# Substitutions in a minibinder against a DUF2023 domain-containing protein

The target is a DUF2023 domain-containing protein from Bacteroidota, possibly a single domain of it.

Target sequence: MNRSTSLKLGIDNSDRMRVTCAEYKSAEMQILMHHVYEYKKGLRNLVLHTMHMKEQYKTEELLKRRGISFITQALSSSKINVFFGDSKCVSIIKSFGNKNLNEFSDEEDFILGTMLGYDRMQQCERFLKRKELQSKALFCHMNSTKSHS

Starting binder: MDFDKGKDVFEKLPENEKELVRRIIKDYRELKEILDSGAYESEKQKDLFEFDAMMLEDGYEEIILLR

A model of the two together, with the target as the first chain:
């Protein structure tokens, strides 16, 4: 079989195979699988994916059977955050302790954004802005209490 | 991928799930043949086929091996 003939067969089957996949995987799980593929290709070192908690068992089993390090955290009564990828990245997230993203310190938030592959200068700007807002909030509180007395 | 491992579970599936598993196996084997032979025309097409194969493998595992 020459490459031209094999290509035609491959193209003709691709749409059928996507229909087959859609019959047994939710859109949410398909998005997860795409992130898993991106990690396997080396395009991402750490993935953070938010999903409905009803998919937690499936997600954890998928990551385990593929040998991918992960940690899952509750986000709300119905949603979870899943961090997965390089074992060093996941170990760093685990070292922050059992807490939600909104409880991460400015330093932890910066480390996370960097590991997720966000633009490093934007992460620097975010870090400085978070520190500035903390300083302004404290200053406003002190002035408010003084002015009342 | 070892399709013989799940044969006992397959035999007990409802017919609609048996049909889905048969399609998964057929589609996976076709994709593996294309990938192994290098019959794709671009790295983009190769990536699409690899992703589809990973999806089909996981579907088989979910239906057969996690029961």
């Amino acid at each position: 079989m020459n490459r031209s003939t094999s290509l035609k067969l491959g193209i003709d089957n691709s749409d059928r195979m996507r229909v087959t996949c859609a019959e047994y995987k939710s859109a949410e799980m398909q998005i997860l699988m795409h992130h898993v593929y991106e990690y396997k290709k080396g395009l991402r070192n750490l993935v953070l994916h938010t999903m409905h908690m009803k998919e937690q068992y499936k997600t954890e089993e998928l990551l385990k059977r593929r040998g991918i390090s992960f940690i899952t955290q509750a986000l709300s009564s119905s949603k979870i955050n899943v961090f997965f990828g390089d074992s060093k990245c996941v170990s760093i997230i685990k070292s922050f302790g059992n807490k939600n993203l909104n409880e991460f310190s400015d330093e932890e938030d910066f480390i996370l954004g960097t590991m997720l592959g966000y633009d490093r200068m934007q992460q620097c700007e975010r870090f400085l802005k978070r520190k500035e807002l903390q300083s302004k909030a404290l200053f406003c509180h002190m002035n408010s209490t003084k002015s009342h007395s | 991928m070892d399709f013989d491992k799940g044969k006992d579970v397959f035999e007990k599936l409802p017919e609609n799930e048996k049909e889905l598993v048969r399609r998964i196996i057929k589609d996976y084997r076709e994709l593996k043949e294309i990938l192994d032979s290098g019959a794709y025309e671009s790295e983009k097409q190769k990536d699409l086929f690899e992703f589809d194969a990973m999806m089909l493998e996981d579907g088989y595992e979910e239906i057969i091996l996690l029961r």

Every structure and every effect on binding described here is a computed prediction, not a measurement.

## Step 1: E61K

Problem: Binder E61 forms salt bridges with target R65 and R66. Does the E61K variant weaken or strengthen the predicted association?

Solution: Weakens it, so the starting design remains the incumbent, the best so far. The variant cannot be placed reliably on the target. Lysine probably turns attraction to the arginines into repulsion.

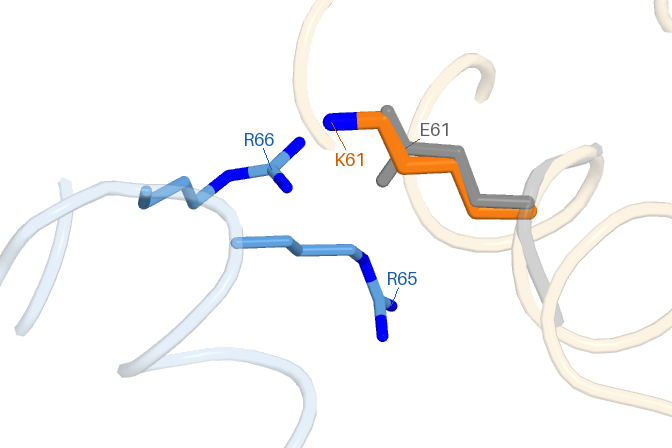
E61K overlaid on the incumbent beside target R65 and R66, with the old side chain gray, the new one orange and target residues blue. In every panel, a dashed line is a polar contact in that particular model; the text goes by what most predictions agree on, which may be fewer bonds.

## Step 2: L31A/F51Y

Problem: Binder L31 touches target M17, while F51 rests against target M33, H34 and Y37. What is your verdict on L31A/F51Y: a help, a hindrance, or neither?

Solution: Neither, really, in the prediction; the incumbent stays. A31 still reaches M17, and Y51 keeps H34 and Y37 but loses M33. New contacts from binder F49 and D52 around target M17 may compensate.

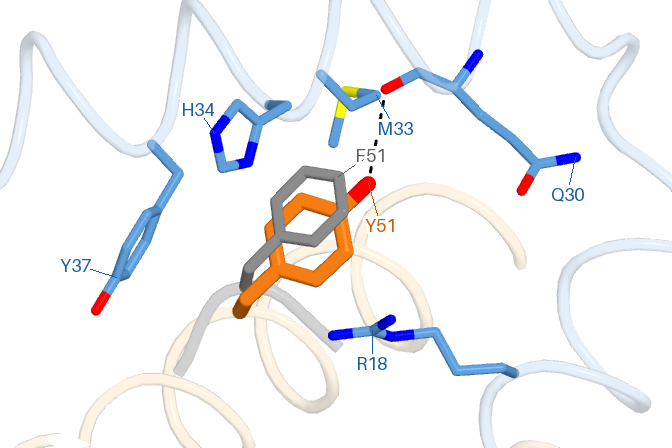
F51Y with target M33, H34 and Y37.

## Step 3: F51L

Problem: The ring of binder F51, in helix 3, meets target M33, H34 and Y37. Does F51L favour predicted binding or disfavour it?

Solution: Neither, it seems, and it is not kept. L51 touches H34 and Y37 but not M33, and binder M55 loses target K25. A smaller hydrophobic side chain apparently suffices.

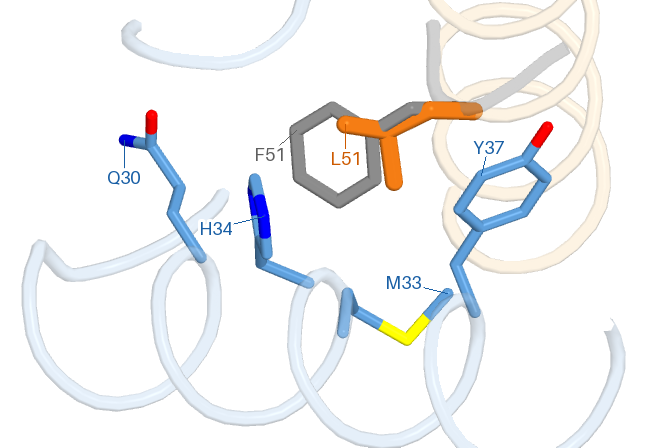
F51L among target Q30, M33, H34 and Y37.

## Step 4: E30R/E41D/Q45K/M55H

Problem: Binder E30 pairs with target N13 and R16, E41 touches target L7, and Q45 grazes target L7 and I11. Binder M55 nestles among target C21, K25, Q30 and M33. Might you tell me whether E30R/E41D/Q45K/M55H makes a weaker binder?

Solution: Yes, a weaker binder is predicted, with no dependable placement, and the incumbent stands. Arginine near target R16, or polar histidine in methionine's niche, could be responsible, but the effects cannot be separated.

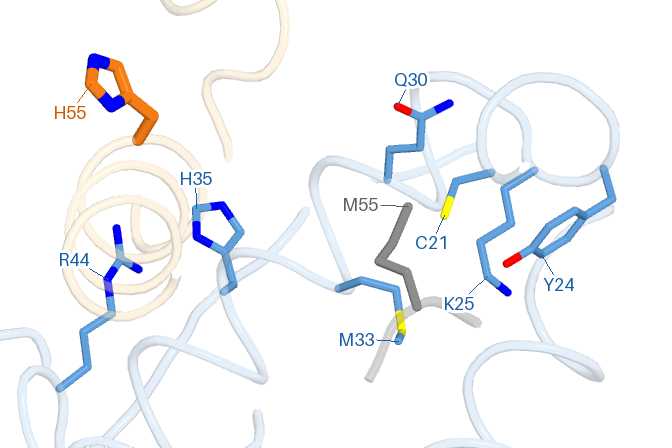
M55H overlaid on the incumbent near target C21, Y24, K25, Q30 and M33.

## Step 5: F49Y

Problem: Binder F49, in helix 3, lies against target G10. Does the F49Y variant weaken or strengthen the modelled association?

Solution: Strengthens it, and it becomes the incumbent. Yet Y49 makes no consistent contact with the target, and binder E57 loses its salt bridge to target R66. The contacts do not explain this gain.

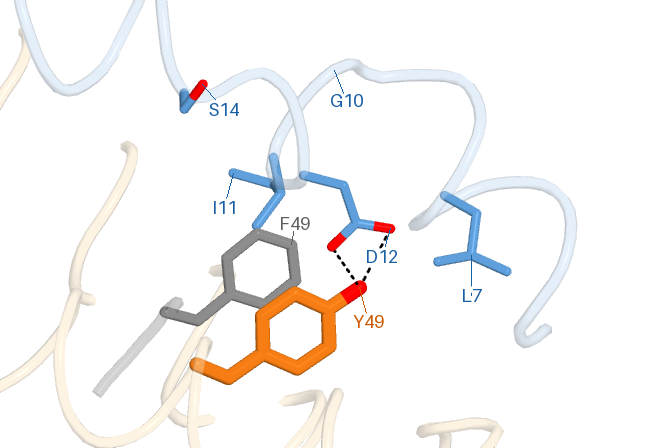
F49Y with target L7, G10, I11 and S14.

## Step 6: D27F/F51L

Problem: Binder D27, in helix 2, forms a salt bridge with target R16, and F51 touches target M33, H34 and Y37. Is D27F/F51L a help, a hindrance, or neither?

Solution: A help to predicted binding, and both substitutions carry forward. F27 lies against target R16 and M17, L51 keeps H34 and Y37, and binder D47 now leans on Y37. Covering nonpolar surface with F27 plausibly outweighs the lost salt bridge, since F51L was neutral earlier, though D27F is not tested alone.

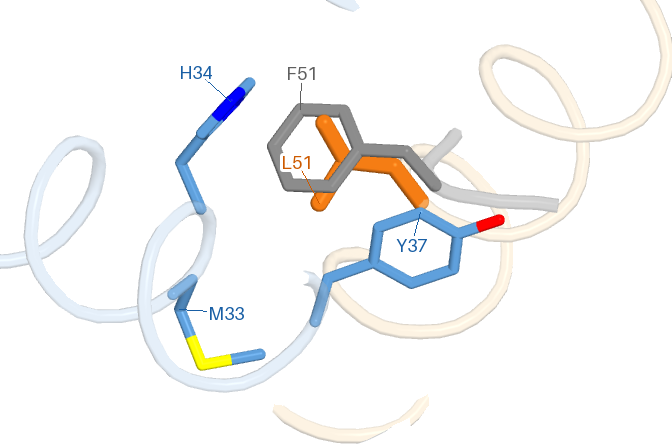
F51L beside target M33, H34 and Y37.

## Step 7: K26E

Problem: Binder K26, in helix 2, sits near target R16, another positive charge. Does K26E favour modelled binding or disfavour it?

Solution: Neither, it seems, so K26 stays. E26 does form a salt bridge with R16, but perhaps competition from water leaves that pairing worth little.

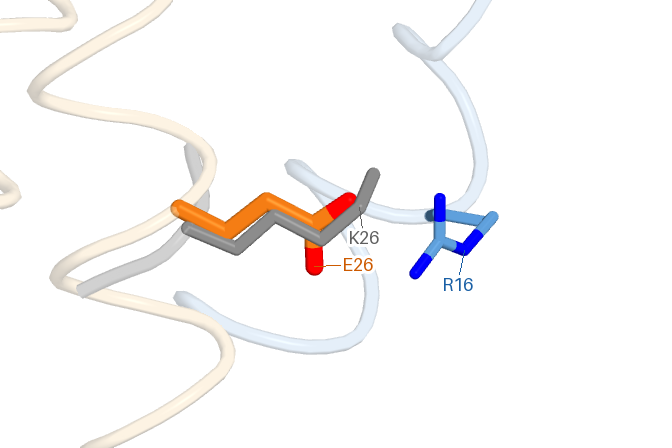
K26E and target R16.

## Step 8: E62Q

Problem: Binder E62, in helix 3, forms salt bridges with target K25 and K58. I was wondering whether E62Q makes this a weaker binder.

Solution: Yes, weaker by prediction, and E62 is retained. Q62 only brushes the lysines. Glutamine is about the size of glutamate but uncharged, which suggests that the charge is what matters.

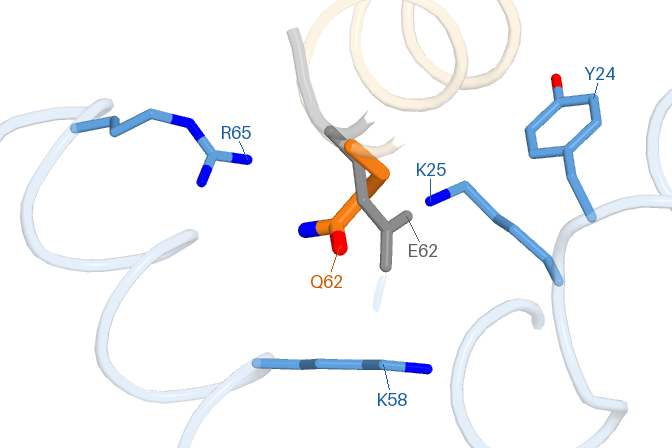
E62Q with target Y24, K25, K58 and R65.

## Step 9: L56A

Problem: Binder L56, in helix 3, presses against target M17. Does the L56A variant weaken or strengthen the predicted association?

Solution: Weakens it greatly, and the incumbent stays. No trustworthy bound arrangement emerges. Trimming leucine to a methyl group probably leaves a cavity at the interface or loosens the binder's own packing.

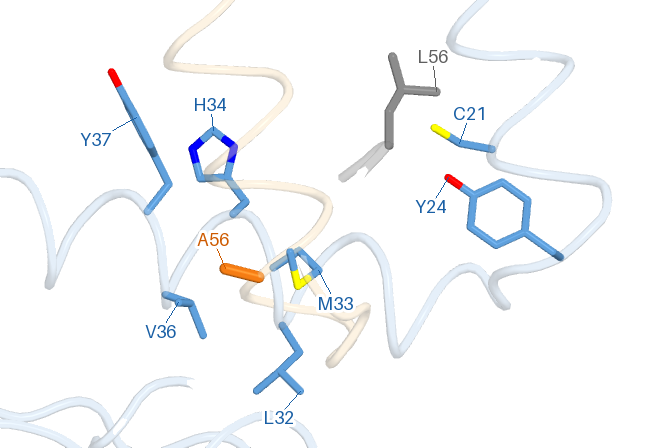
L56A overlaid on the incumbent, with target C21, Y24 and M33.

## Step 10: L48E/D52L

Problem: In helix 3, binder L48 has no lasting target contact, while D52 touches target M17. Could you give me your verdict on L48E/D52L: a help, a hindrance, or neither?

Solution: A help, as computed, giving a new incumbent. E48 forms a salt bridge with target R18, and L52 lies against M17 and R18. Binder L56 gains target C21, while D47 loses a backbone hydrogen bond to target Y37. The pair seems to match acid with arginine and leucine with methionine, though neither substitution can claim the credit alone.

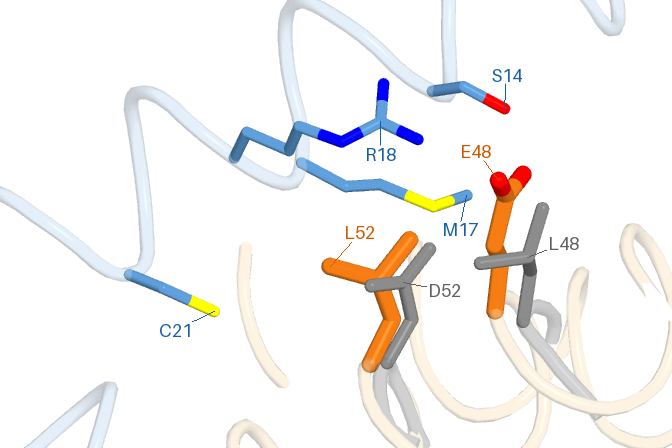
L48E/D52L with target S14, M17, R18 and C21.

## Step 11: R23E/D47F/M55N/E62R

Problem: Binder R23, D47 and E62 form salt bridges with target E23, K41 and K58 respectively, and binder M55 contacts target C21, Q30 and M33. Does R23E/D47F/M55N/E62R favour predicted binding or disfavour it?

Solution: Disfavours it, and none is kept. The binder relocates, bringing N55 to target L48 and Y118, and F47 to target K129, R130 and L133. Losing several charge pairs and a hydrophobic anchor together probably undoes the original fit.

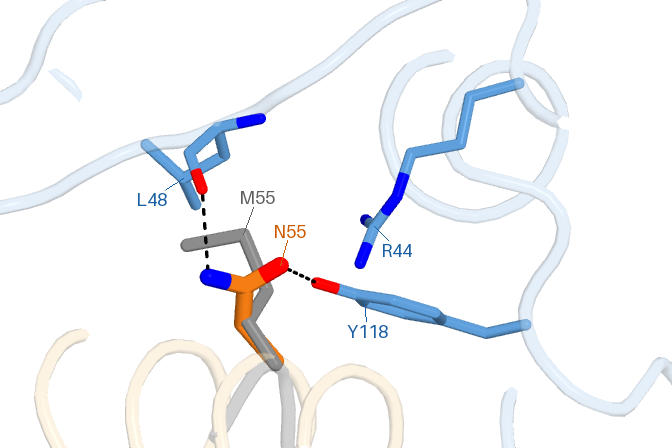
M55N with target R44, L48 and Y118, the incumbent overlaid on the variant.

## Step 12: L51F

Problem: Binder L51 touches target H34 and Y37. Might you tell me if L51F makes this a weaker binder?

Solution: Not weaker, just about equivalent in the prediction, so L51 stays. The ring regains target M33 without evident benefit, again suggesting that this position tolerates different bulky side chains.

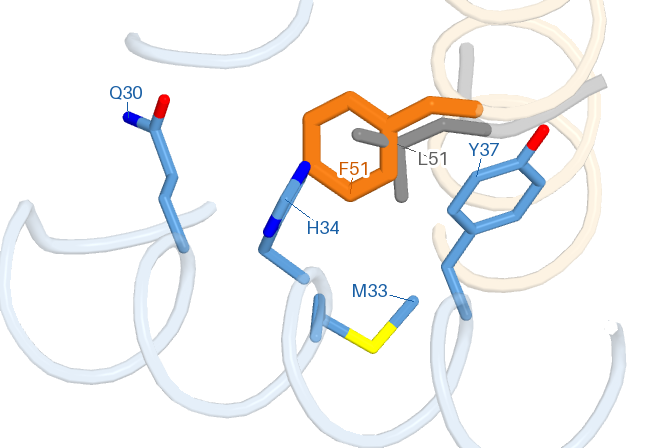
L51F among target Q30, M33, H34 and Y37.

## Step 13: L20I/K26E

Problem: In helix 2, binder L20 rests on target E23 and Y24, and K26 lies near target R16. Does L20I/K26E weaken or strengthen the computed association?

Solution: Does neither, and the incumbent holds. I20 keeps the same partners, E26 finds no persistent one, and binder I63 gains target Y24. Isoleucine apparently does leucine's job here.

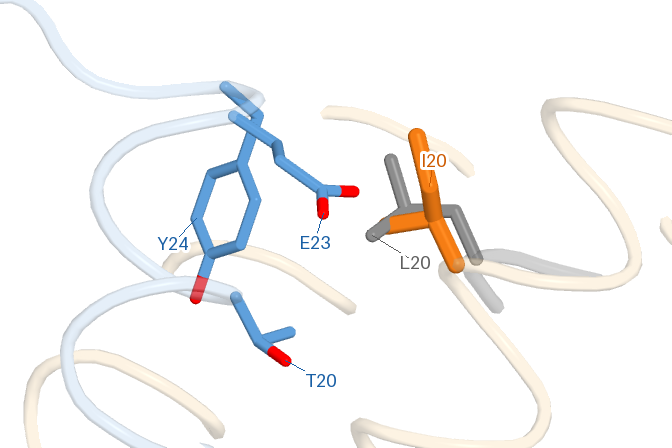
L20I with target T20, E23 and Y24.

## Step 14: D47E/D58Y/G59S/E62L

Problem: Binder D47 engages target Y37 and K41, and D58 forms salt bridges with target K25, R65 and R66. Binder G59 skims target Y24, and E62 pairs with target K58. Is D47E/D58Y/G59S/E62L a help, a hindrance, or neither?

Solution: A large hindrance to predicted binding, and it is discarded. The binder settles elsewhere, with Y58, S59 and L62 against target F110 and E47 lacking a regular partner. Removing acids that face a basic patch is a likely cause, though not an isolated one.

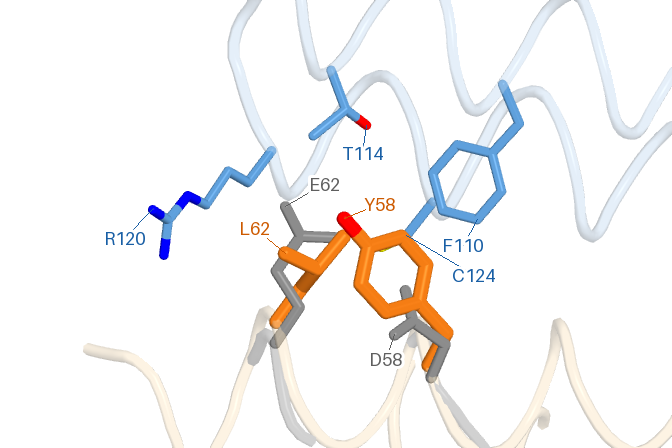
D58Y/E62L with target F110, T114, R120 and C124, the incumbent overlaid on the variant.

## Step 15: K26E

Problem: Binder K26 still neighbours the like charge of target R16. With E48 and L52 now in the binder, does K26E favour predicted binding or disfavour it?

Solution: Neither, it seems, and nothing carries forward. This time E26 holds no stable target contact, suggesting that the position is too peripheral for its charge to count for much.

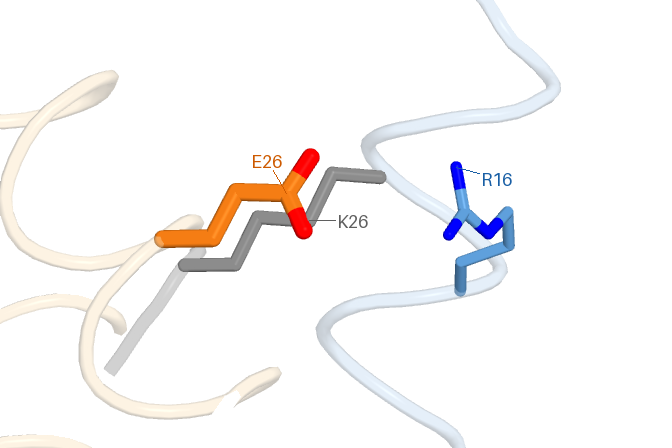
K26E shown with target R16.

## Step 16: E41K

Problem: Binder E41, in a loop, only grazes target L7. I was wondering whether E41K makes a weaker binder.

Solution: Not weaker, just equivalent as modelled; the incumbent remains. K41 rests on L7, and binder E62 gains a salt bridge with target R65. With an uncharged partner, this loop position probably cares little about charge.

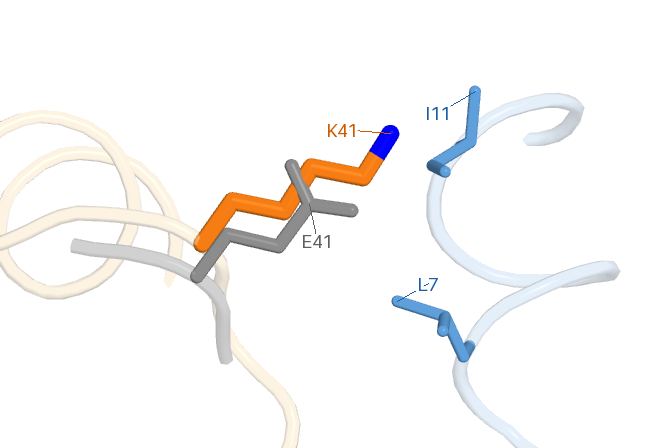
E41K near target L7 and I11.

## Step 17: R23K

Problem: Binder R23, in helix 2, makes a hydrogen bond to target T20 and a salt bridge with target E23. Does R23K weaken or strengthen the predicted association?

Solution: Does neither, so arginine stays. K23 keeps the salt bridge but loses the hydrogen bond, implying that a positive charge is enough.

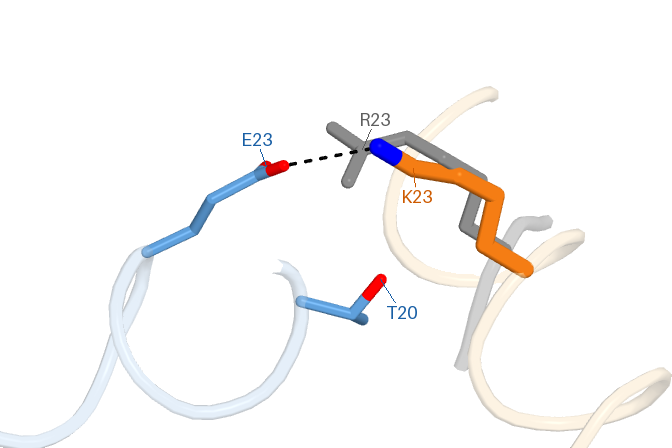
R23K with target T20 and E23.

## Step 18: K26E/L31A/E50N/L51F

Problem: Binder K26 lies near target R16, and L31 touches target M17. Binder E50 rests on and hydrogen-bonds to target Y37, while L51 meets target H34 and Y37. What is your verdict on K26E/L31A/E50N/L51F: a help, a hindrance, or neither?

Solution: A help in the prediction, and the variant becomes the incumbent. E26 has no regular partner, A31 keeps M17, N50 touches Y37 without the hydrogen bond, and F51 adds target M33. Binder Y49 now reaches target S14 and M17, perhaps using room freed by A31. Only E50N is previously untried, but the gain may need the combination.

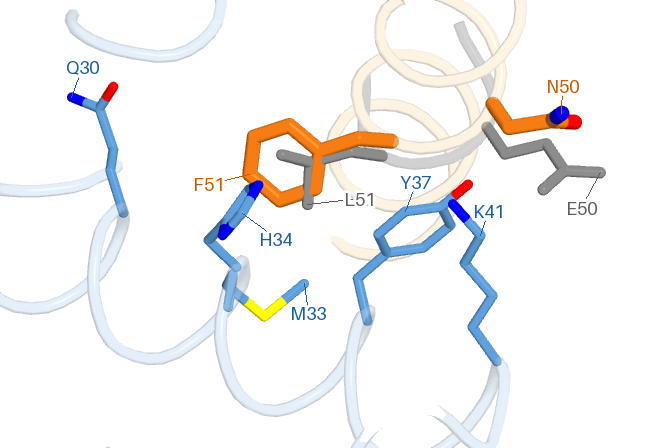
E50N/L51F with target M33, H34, Y37 and K41.

## Step 19: N50D/L56I

Problem: Binder N50 touches target Y37, and L56 touches target C21. Does N50D/L56I favour modelled binding or disfavour it?

Solution: Disfavours it, and the incumbent stands. D50 adds a salt bridge with target K41, but binder K46 now sits near that same positive charge, and D47 no longer leans on Y37. I56 meets target M17 instead of C21. Isoleucine's branching may fit poorly, or an acid may suit position 50 less well; this step cannot tell which.

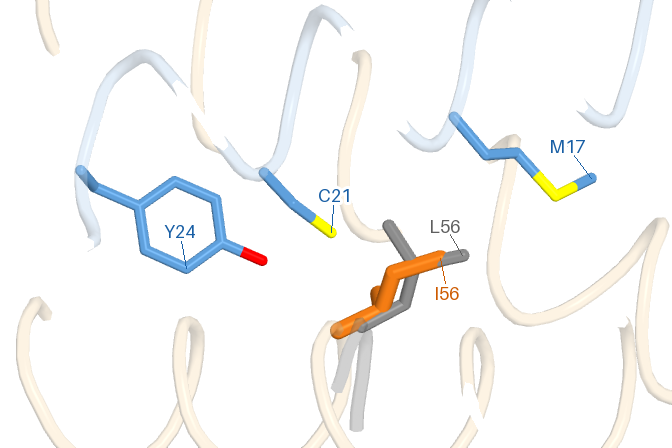
L56I with target M17, C21 and Y24.

## What this target wants from a binder

The best design comes from step 18 and is predicted to bind far better than the start, with a confidently modelled interface. It carries K26E/D27F/L31A/L48E/F49Y/E50N/D52L, with position 51 back at phenylalanine.

Final binder: MDFDKGKDVFEKLPENEKELVRRIIEFYREAKEILDSGAYESEKQKDEYNFLAMMLEDGYEEIILLR

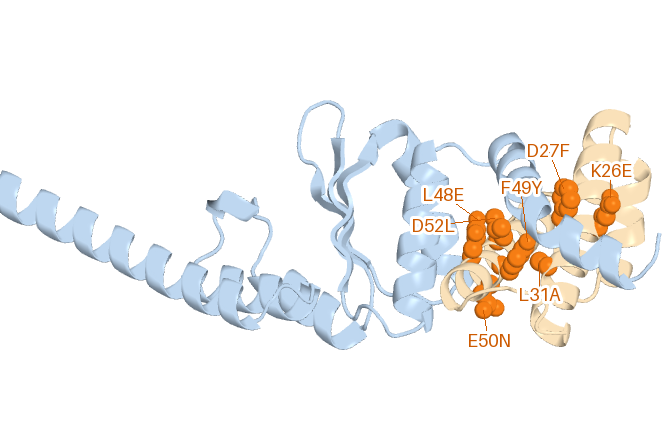
The final complex, with the target pale blue, the binder pale orange and side chains that differ from the start as orange spheres.

The predictions favour a hydrophobic centre built from binder helices 2 and 3. Binder F27, Y49 and L52 gather around target M17, while L20 and I24 cover target Y24. Binder F51, M54 and M55 surround target M33, and L56 meets target C21. Leucine is the best residue tried at 56, and tyrosine is preferred to phenylalanine at 49.

Around that centre, they favour complementary charges. Binder D58, E61 and E62 face the target's basic patch of K25, K58, R65 and R66, with single substitutions supporting the acids at 61 and 62. Binder D47 and E48 pair with target K41 and R18, and either arginine or lysine at 23 serves target E23.

There is latitude at binder positions 20, 26, 41 and 51, and an extra salt bridge does not guarantee better predicted binding. The predictions argue against shrinking L56, neutralising or reversing the acids at the basic patch, and combining a polar replacement for M55 with the loss of charge pairs.